# Substitutions in a minibinder against Desulfobacterales sulfite reductase

Target, sulfite reductase from Desulfobacterales (possibly a single domain): MAEATFQGKTFTIDEDGFLEDYETGKCEEWIQFVKDQEGIDELNDEHRKVLNVLQDYYEKNGIAPMVRVLSKVTKFKLKHIYELFPSGPGKGACKMAGLPKPTGCV

Starting minibinder, 88 residues: SWRRRLRRLIRYLEENAHLLSKAGRDQYLYLIQLDDLPDITKAEAAEEVEAFIRNWEEIRRKSKSPAERRIAAEAIRRLREILRELRQ

In silico complex, binder last:
């Protein structure tokens, strides 16, 4: 268990840098923290669509969607998701959305 | 069909869900997501099934529950049958 601080807010993270507690850490500060780590200049509407889909799916189902499900729901091809999130849907998008480390989201 | 075999595997895991760790329950939930992709090609499905096999092999290796290890072994066996059918 470790901590990270960004813009005055402290987050508990696991050994891979994912949030430990989605409900207390799912916030704009966390999103911006991961955005900076990924080297993304600014988040556009397409980034936000992916993040919203991930959060909504997780909240409804208790687990992140598979990449192919994410692609289907967003209507973005996998290649485009990698263009938006250089570290990919798991280490990039799921992490930024505040989801716990996925076991099959790659 | 491979989908019929997949649904049988999902039912088997559902019946045994109380014996699964969080990792095992997550894999069960991911299998349901695979079944909900009606337009997936056989090649794409094979890629997902290969990943499921690797994940269940890790569960079998790391689990300290003999019951879960047996469930993982059976899941792997059934997934290999599904993979063989997908590659026909």
């Amino acid at each position: 268990m470790a901590e990270a601080t960004f813009q005055g807010k402290t987050f508990t993270i696991d050994e891979d840098g994912f949030l430990e507690d989605y409900e207390t850490g799912k916030c704009e500060e966390w999103i911006q923290f991961v955005k900076d780590q990924e080297g993304i200049d600014e988040l556009n509407d397409e980034h936000r669509k992916v993040l919203n889909v991930l959060q909504d799916y997780y909240e409804k189902n208790g687990i992140a969607p598979m990449v192919r499900v994410l692609s289907k729901v967003t209507k973005f091809k996998l290649k485009h998701i990698y263009e938006l999130f250089p570290s990919g849907p798991g280490k990039g998008a799921c992490k930024m959305a505040g989801l716990p480390k996925p076991t099959g989201c790659v | 069909s491979w989908r019929r075999r997949l649904r049988r595997l999902i039912r088997y895991l559902e019946e045994n869900a109380h014996l699964l760790s969080k990792a095992g329950r997550d894999q069960y939930l991911y299998l349901i997501q695979l079944d909900d992709l009606p337009d997936i090609t056989k090649a794409e499905a094979a890629e997902e099934v290969e990943a499921f096999i690797r994940n269940w092999e890790e569960i079998r290796r790391k689990s300290k529950s003999p019951a879960e290890r047996r469930i993982a072994a059976e899941a792997i066996r059934r997934l290999r049958e599904i993979l063989r059918e997908l590659r026909q």

The starting site ran from target Tyr57 through the loop of Ile63, Ala64, Pro65 and Met66 to the helical residues Arg68 and Val69. On binder helix 2, Asp26, Leu29 and Tyr30 gathered around target Ile63, with Tyr30 also reaching Met66. Binder Gln33 lay against Tyr57, Pro65 and Met66 and hydrogen-bonded to the backbone of Ala64 and Met66. In the binder's next loop, Leu37 rested on Val69. On helix 3, Glu44, Glu47 and Glu48 formed salt bridges with target Arg68.

Throughout, residues numbered 55 or lower belong to the binder and those numbered 57 or higher to the target. Each design was built on the incumbent, the best design up to that point, and compared with it. All structures and binding outcomes here came from computation, not experiment.

## 1. Ile40Val, Glu44Ile, Glu48Asp

With Ile40Val in the loop and Glu44Ile and Glu48Asp on helix 3, predicted binding was much weaker. Ile44 still lay against target Arg68 but could not pair with its charge, and the Glu47 salt bridge disappeared too. Val40 lost a faint contact with Arg68, while Asp48 kept its bridge. Weaker charge pairing around the arginine was a plausible cause, though no substitution was tested alone.

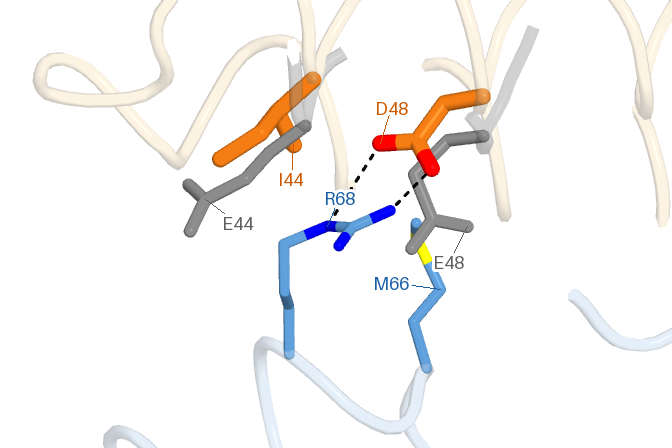
Glu48Asp and Glu44Ile beside target Met66 and Arg68, with old side chains in gray, new ones in orange and target residues in blue. Only one of the repeated predictions is pictured each time, with dashes for its possible hydrogen bonds; the text follows the consensus of the predictions, so the two can differ.

## 2. Glu14Lys, Lys22Arg

Glu14Lys on helix 1 and Lys22Arg on helix 2 came out ahead in the prediction, and both were carried forward. Position 14 had no stable target contact before or after. Arg22 just grazed target Pro100, whereas the lysine had held no steady contact. So small a change did little to explain the gain.

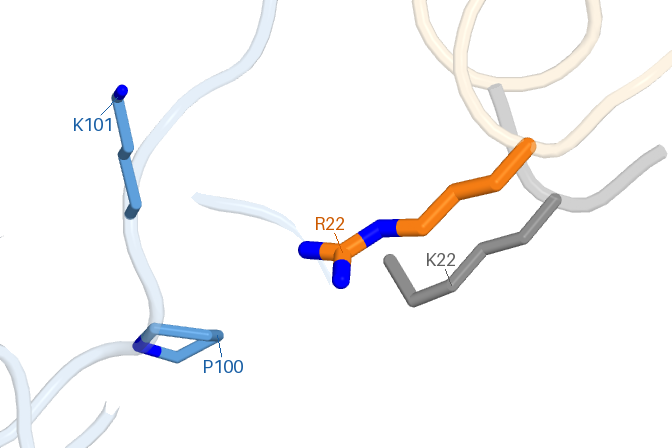
Lys22Arg near target Pro100 and Lys101.

## 3. Asp26Thr, Gln33Tyr

The helix 2 pair Asp26Thr and Gln33Tyr sharply decreased predicted affinity. The binder could not be placed reliably, so its new contacts were unknown. In the incumbent, Asp26 touched target Ile63 and hydrogen-bonded to Thr103, while Gln33 bonded to the loop backbone. A glutamine amide can both donate and accept hydrogen bonds, and a bulky tyrosine may have been unable to reproduce that fit.

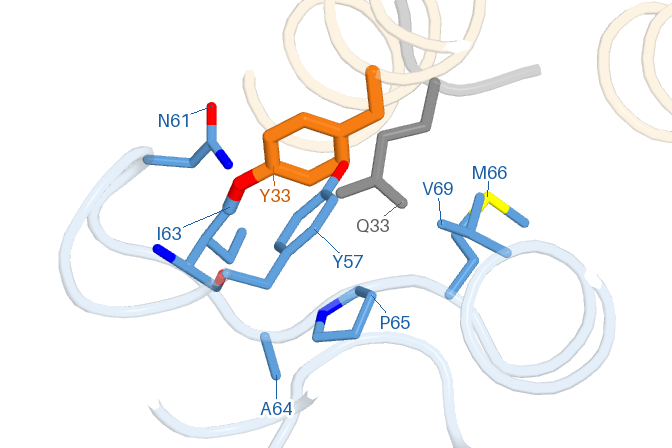
Gln33Tyr among target Tyr57, Ala64, Pro65 and Met66.

## 4. Gln33Phe, Ile40Glu, Glu44Gln

Combining Gln33Phe, Ile40Glu and Glu44Gln left the design far behind in the prediction. Again no trustworthy complex emerged. Phenylalanine lacked the polar group that Gln33 offered the target backbone, and Gln44 lacked the charge for a salt bridge with Arg68. Either loss could have mattered, as could the acid replacing Ile40 at the fringe of that arginine.

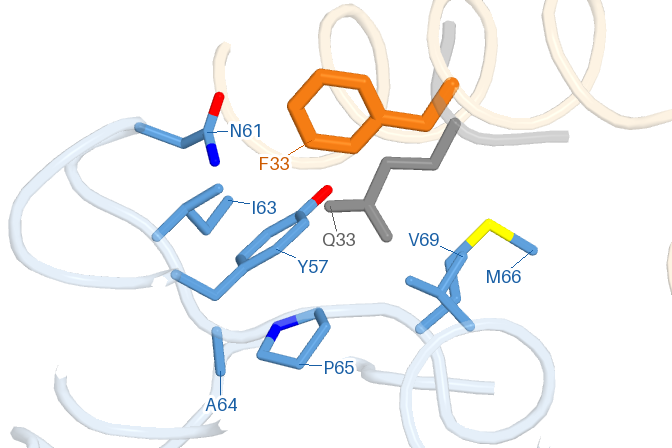
Gln33Phe with target Tyr57 and the loop from Ile63 to Met66.

## 5. Glu44Asp, Phe52Leu, Asn55Tyr

On helix 3, Glu44Asp, Phe52Leu and Asn55Tyr together weakened predicted binding. Asp44 kept the salt bridge with target Arg68, and Leu52 sat against Cys105 as the phenylalanine had. Tyr55 turned glancing contacts with Gly104 and Cys105 into closer ones and hydrogen-bonded to the Gly104 backbone. Binder Tyr30 also reached Gly104. These apparently favorable contacts did not account for the decline.

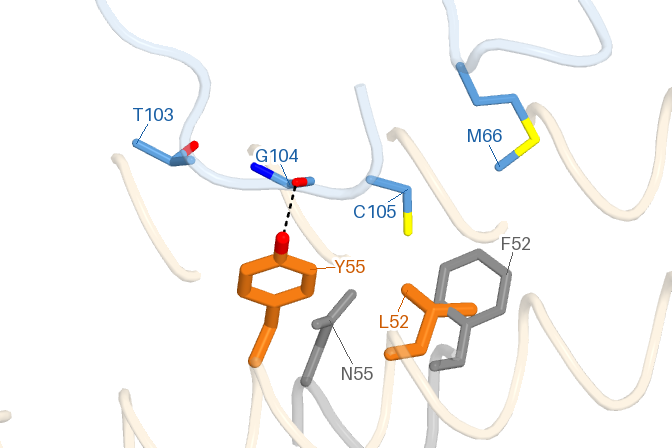
Asn55Tyr and Phe52Leu near target Met66, Thr103, Gly104 and Cys105.

## 6. Ala23Leu, Leu34Gln

After Ala23Leu and Leu34Gln on helix 2, predicted affinity decreased. The larger Leu23 reached target Thr103, and Gln34 stayed at the edge of Met66, as the leucine had. Elsewhere, binder Tyr30 gained a hydrogen bond to Thr103 and Leu37 met Arg68, but Glu48 lost its contact with Met66. Poorer cover for the nonpolar methionine may have outweighed the additions.

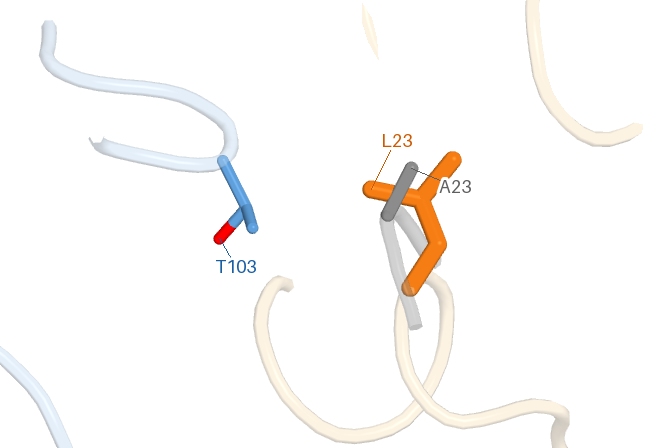
Ala23Leu beside target Thr103.

## 7. Leu34Ile, Glu44Ala

The design carrying Leu34Ile and Glu44Ala came out behind in the prediction. Ile34 made firmer contact with target Met66, but Ala44 lost the salt bridge and hardly reached Arg68. Removing a charged partner of the arginine probably cost more than the added nonpolar contact returned.

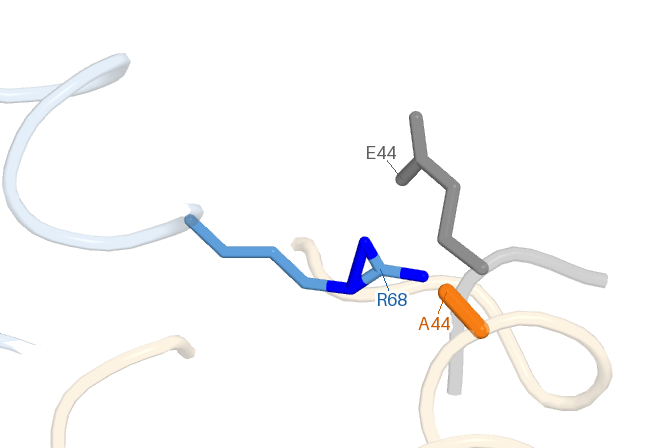
Glu44Ala beside target Arg68.

## 8. Asp39Leu, Phe52Trp

Asp39Leu in the loop and Phe52Trp on helix 3 made predicted binding much weaker. Neither residue at position 39 engaged the target steadily. Phe52 had rested on target Cys105, whereas Trp52 only brushed Met66. The larger ring may have fitted poorly there, although an effect of Leu39 on the binder's loop could not be excluded.

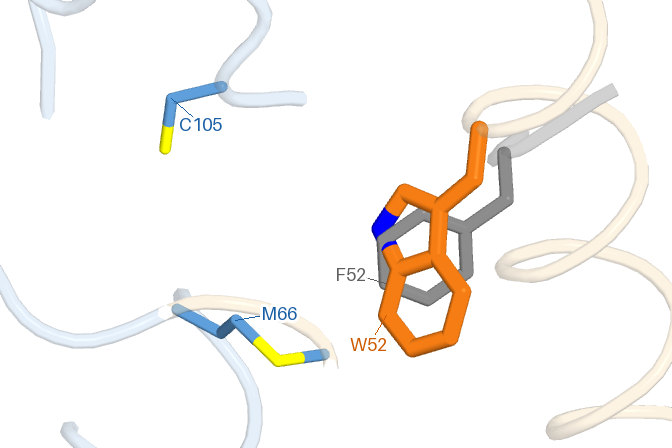
Phe52Trp with target Met66 and Cys105.

## 9. Leu34Gln, Leu37Pro

Pairing Leu34Gln with Leu37Pro lowered predicted affinity. Gln34 only skimmed target Met66 and Arg68, and Pro37 traded the leucine's hydrophobic contact with Val69 for a marginal one with Arg68. Binder Asp39 gained a salt bridge with Lys72, but Glu44 and Glu47 lost theirs with Arg68. Proline restricts the backbone, so it may have reshaped the loop and shifted the acids that followed.

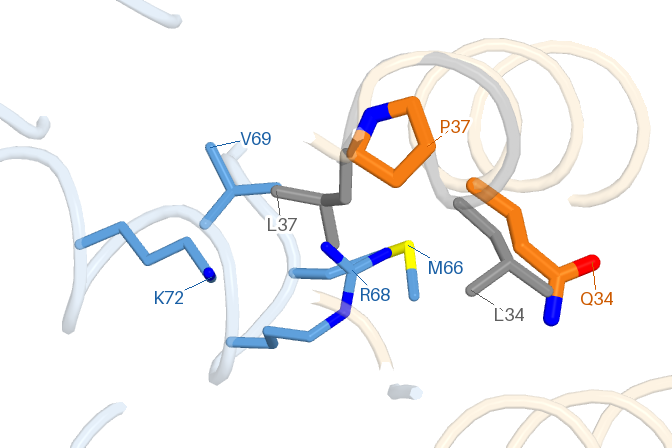
Leu37Pro and Leu34Gln near target Met66, Arg68, Val69 and Lys72.

## 10. Asp26Tyr, Phe52Thr

With Asp26Tyr and Phe52Thr, the design fell far behind in the prediction. No dependable binding geometry was found. A large ring had replaced the short acid that hydrogen-bonded to target Thr103, and a small polar side chain had replaced the ring against Cys105. Both changes may have loosened the hold on the target's C-terminal loop.

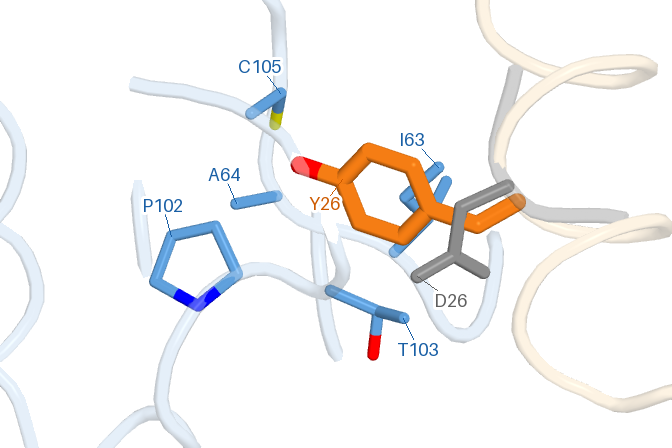
Asp26Tyr among target Ile63, Ala64, Pro102, Thr103 and Cys105.

## 11. Glu48Asp, Asn55Gln

Glu48Asp and Asn55Gln, both on helix 3, strengthened predicted binding, and this design replaced design 2 as the incumbent. Asp48 kept the contacts with target Met66 and Arg68, including the salt bridge, while the longer Gln55 settled against Gly104. Binder Gln33 gained a hydrogen bond to Tyr57, Leu37 reached Arg68, and the Glu44 backbone hydrogen-bonded to that arginine.

The shorter acid may have allowed a closer fit, but the credit could not be divided. Its presence here also suggested that the trouble in design 1 lay with the accompanying substitutions.

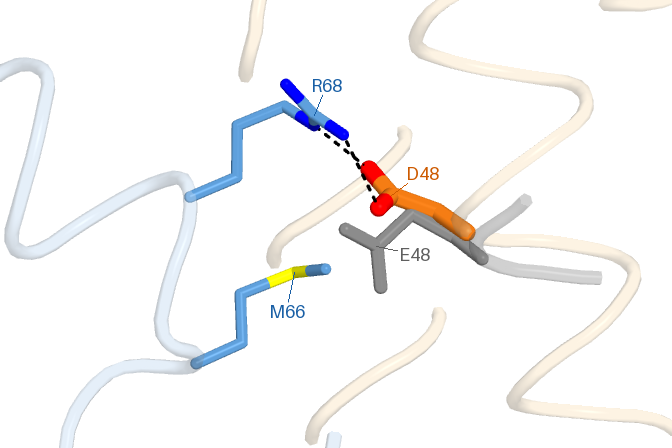
Glu48Asp beside target Met66 and Arg68.

## 12. Asp36Gly, Pro38Glu, Gln55Asn

Asp36Gly at the end of helix 2, Pro38Glu in the loop and the reversion Gln55Asn increased predicted affinity, and all three entered the incumbent. Asn55 hydrogen-bonded to the backbone of target Cys105 in place of the glutamine's contact with Gly104, while Gln33 lost its bond to Tyr57. Positions 36 and 38 had no lasting target contact before or after. Adding glycine and removing proline may have let the loop relax, an indirect effect that the contacts could not confirm.

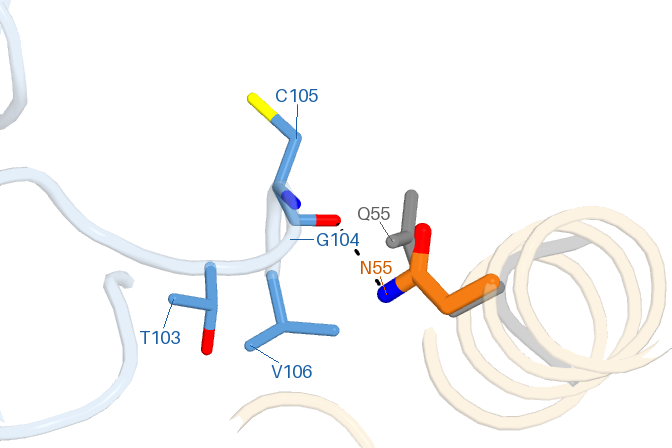
Gln55Asn along target Thr103, Gly104, Cys105 and Val106.

## 13. Glu44Gln, Asp48Ala

When Glu44Gln and Asp48Ala were introduced, predicted binding was weaker. Gln44 remained against target Arg68 but lost its salt bridge and backbone hydrogen bond. Ala48 gave up Arg68 and scarcely reached Met66. The result suggested that the arginine needed negative charge around it as well as a surface to lean on.

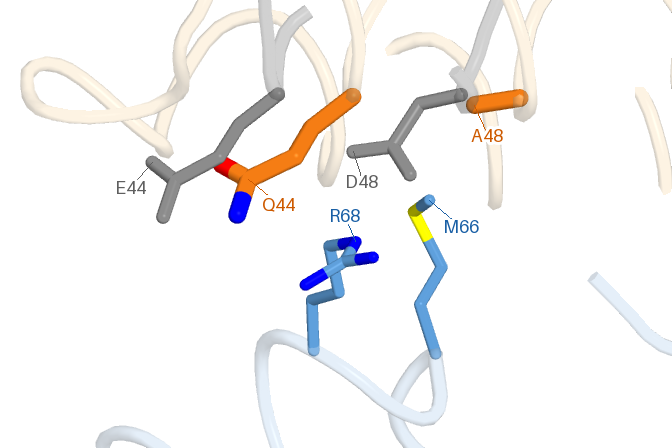
Glu44Gln and Asp48Ala with target Met66 and Arg68.

## 14. Leu29Val, Leu34Glu, Asn55Asp

Leu29Val, Leu34Glu and Asn55Asp brought a large decrease in predicted affinity. The binder's placement was too uncertain for contacts to be read. Valine shortened the side chain that had met target Ile63, glutamate put a charge near Met66, and aspartate removed the hydrogen-bond donor from the side chain beside the Cys105 backbone. Any of these could have contributed.

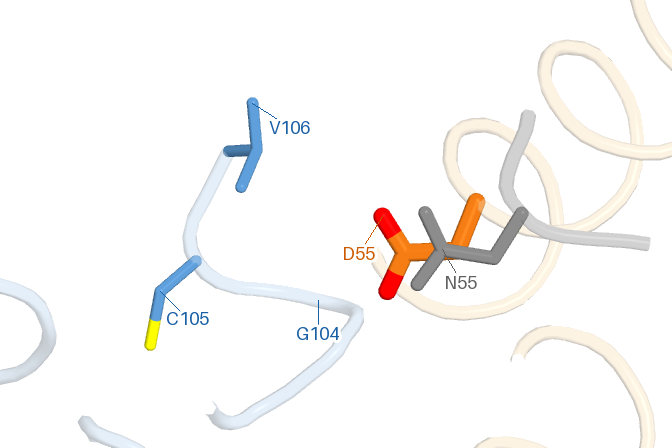
Asn55Asp near target Gly104, Cys105 and Val106.

## 15. Asp26Phe, Asn55Thr

Asp26Phe together with Asn55Thr came out far behind in the prediction. Phe26 still met target Ile63 but could not hydrogen-bond to Thr103, and Thr55 touched Gly104 instead of bonding to Cys105. Binder Arg22 lost the incumbent's hydrogen bond to the Lys101 backbone and its contact with Thr103, while Phe52 shifted from Val106 to Cys105. The loss of polar links along the target's C-terminal loop was a likely explanation.

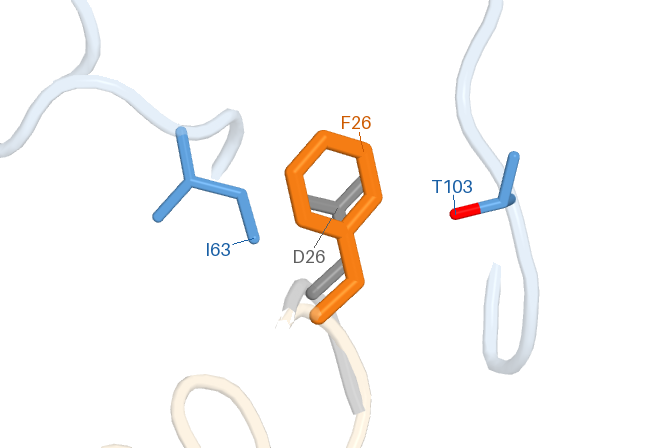
Asp26Phe with target Ile63 and Thr103.

## 16. Arg22Gln, Leu34Trp, Ala51Ile

With Arg22Gln and Leu34Trp on helix 2 and Ala51Ile on helix 3, predicted binding was far weaker. Gln22 no longer held target Lys101 or Thr103. Trp34 and Ile51 made fuller contact with Met66 and Cys105 respectively, and target Lys72 gained a contact from Leu37 and a salt bridge from Glu44. However, binder Tyr30 and Asp48 came away from Met66, and Phe52 from Val106. The added bulk may have displaced existing contacts, compounding the loss of the arginine's reach.

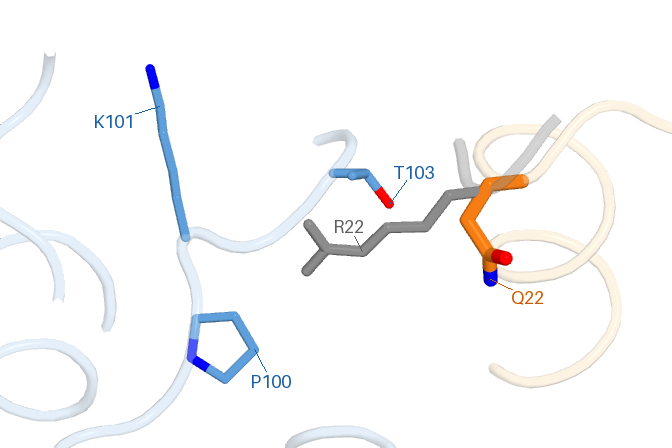
Arg22Gln near target Pro100, Lys101 and Thr103.

## 17. Leu34Val, Glu47Met

Leu34Val and Glu47Met decreased predicted affinity. Val34 sat more firmly against target Met66, but the neutral Met47 made only a passing contact with Arg68 where the glutamate had formed a salt bridge. Close contact was also lost between binder Asp48 and Arg68, Arg22 and Thr103, and Phe52 and Val106. Thinning the acidic cluster again seemed the likelier cause.

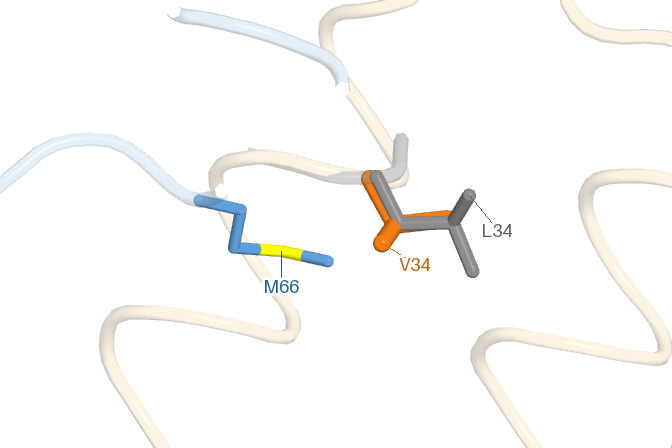
Leu34Val beside target Met66.

## The final design

Design 12 was the best overall, with much stronger predicted binding than the start and a confidently modelled interface. It carried Glu14Lys, Lys22Arg, Asp36Gly, Pro38Glu and Glu48Asp, with position 55 back at asparagine.

Final sequence: SWRRRLRRLIRYLKENAHLLSRAGRDQYLYLIQLDGLEDITKAEAAEDVEAFIRNWEEIRRKSKSPAERRIAAEAIRRLREILRELRQ

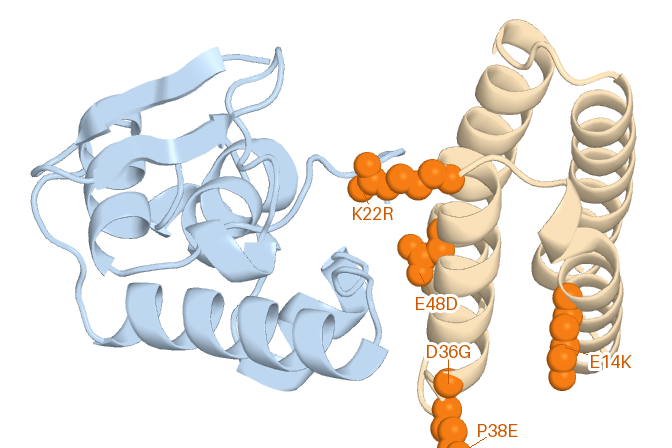
The whole final complex, with the target in pale blue, the binder in pale orange and side chains that differ from the start as orange spheres.

## What the predictions favored

Substitutions always came in groups, so preferences at single positions remained inferences. The most consistent was for acids around target Arg68, supplied by binder Glu44, Glu47 and Asp48 and flanked by the nonpolar Leu37 and Ile40. Every design that neutralized one of these acids fell behind, as did those with the shorter Asp44 or with Pro37.

Against the target loop from Ile63 to Met66, the best design used hydrophobic Leu29, aromatic Tyr30 and the backbone-binding amide of Gln33. Designs with an aromatic residue at 33 could not be placed reliably. Leu34 made little contact, yet no design that replaced it came out ahead, even when it met Met66 more closely.

Along the target's C-terminal loop, the predictions favored a long hydrogen-bond donor in Arg22, a short acid in Asp26, the ring of Phe52 and a neutral amide at 55. Binder Gln27, never varied, also bonded to the Thr103 backbone. They disfavored designs with threonine or an aromatic residue at 26, a smaller or larger residue at 52, or added bulk that came at the expense of these hydrogen bonds.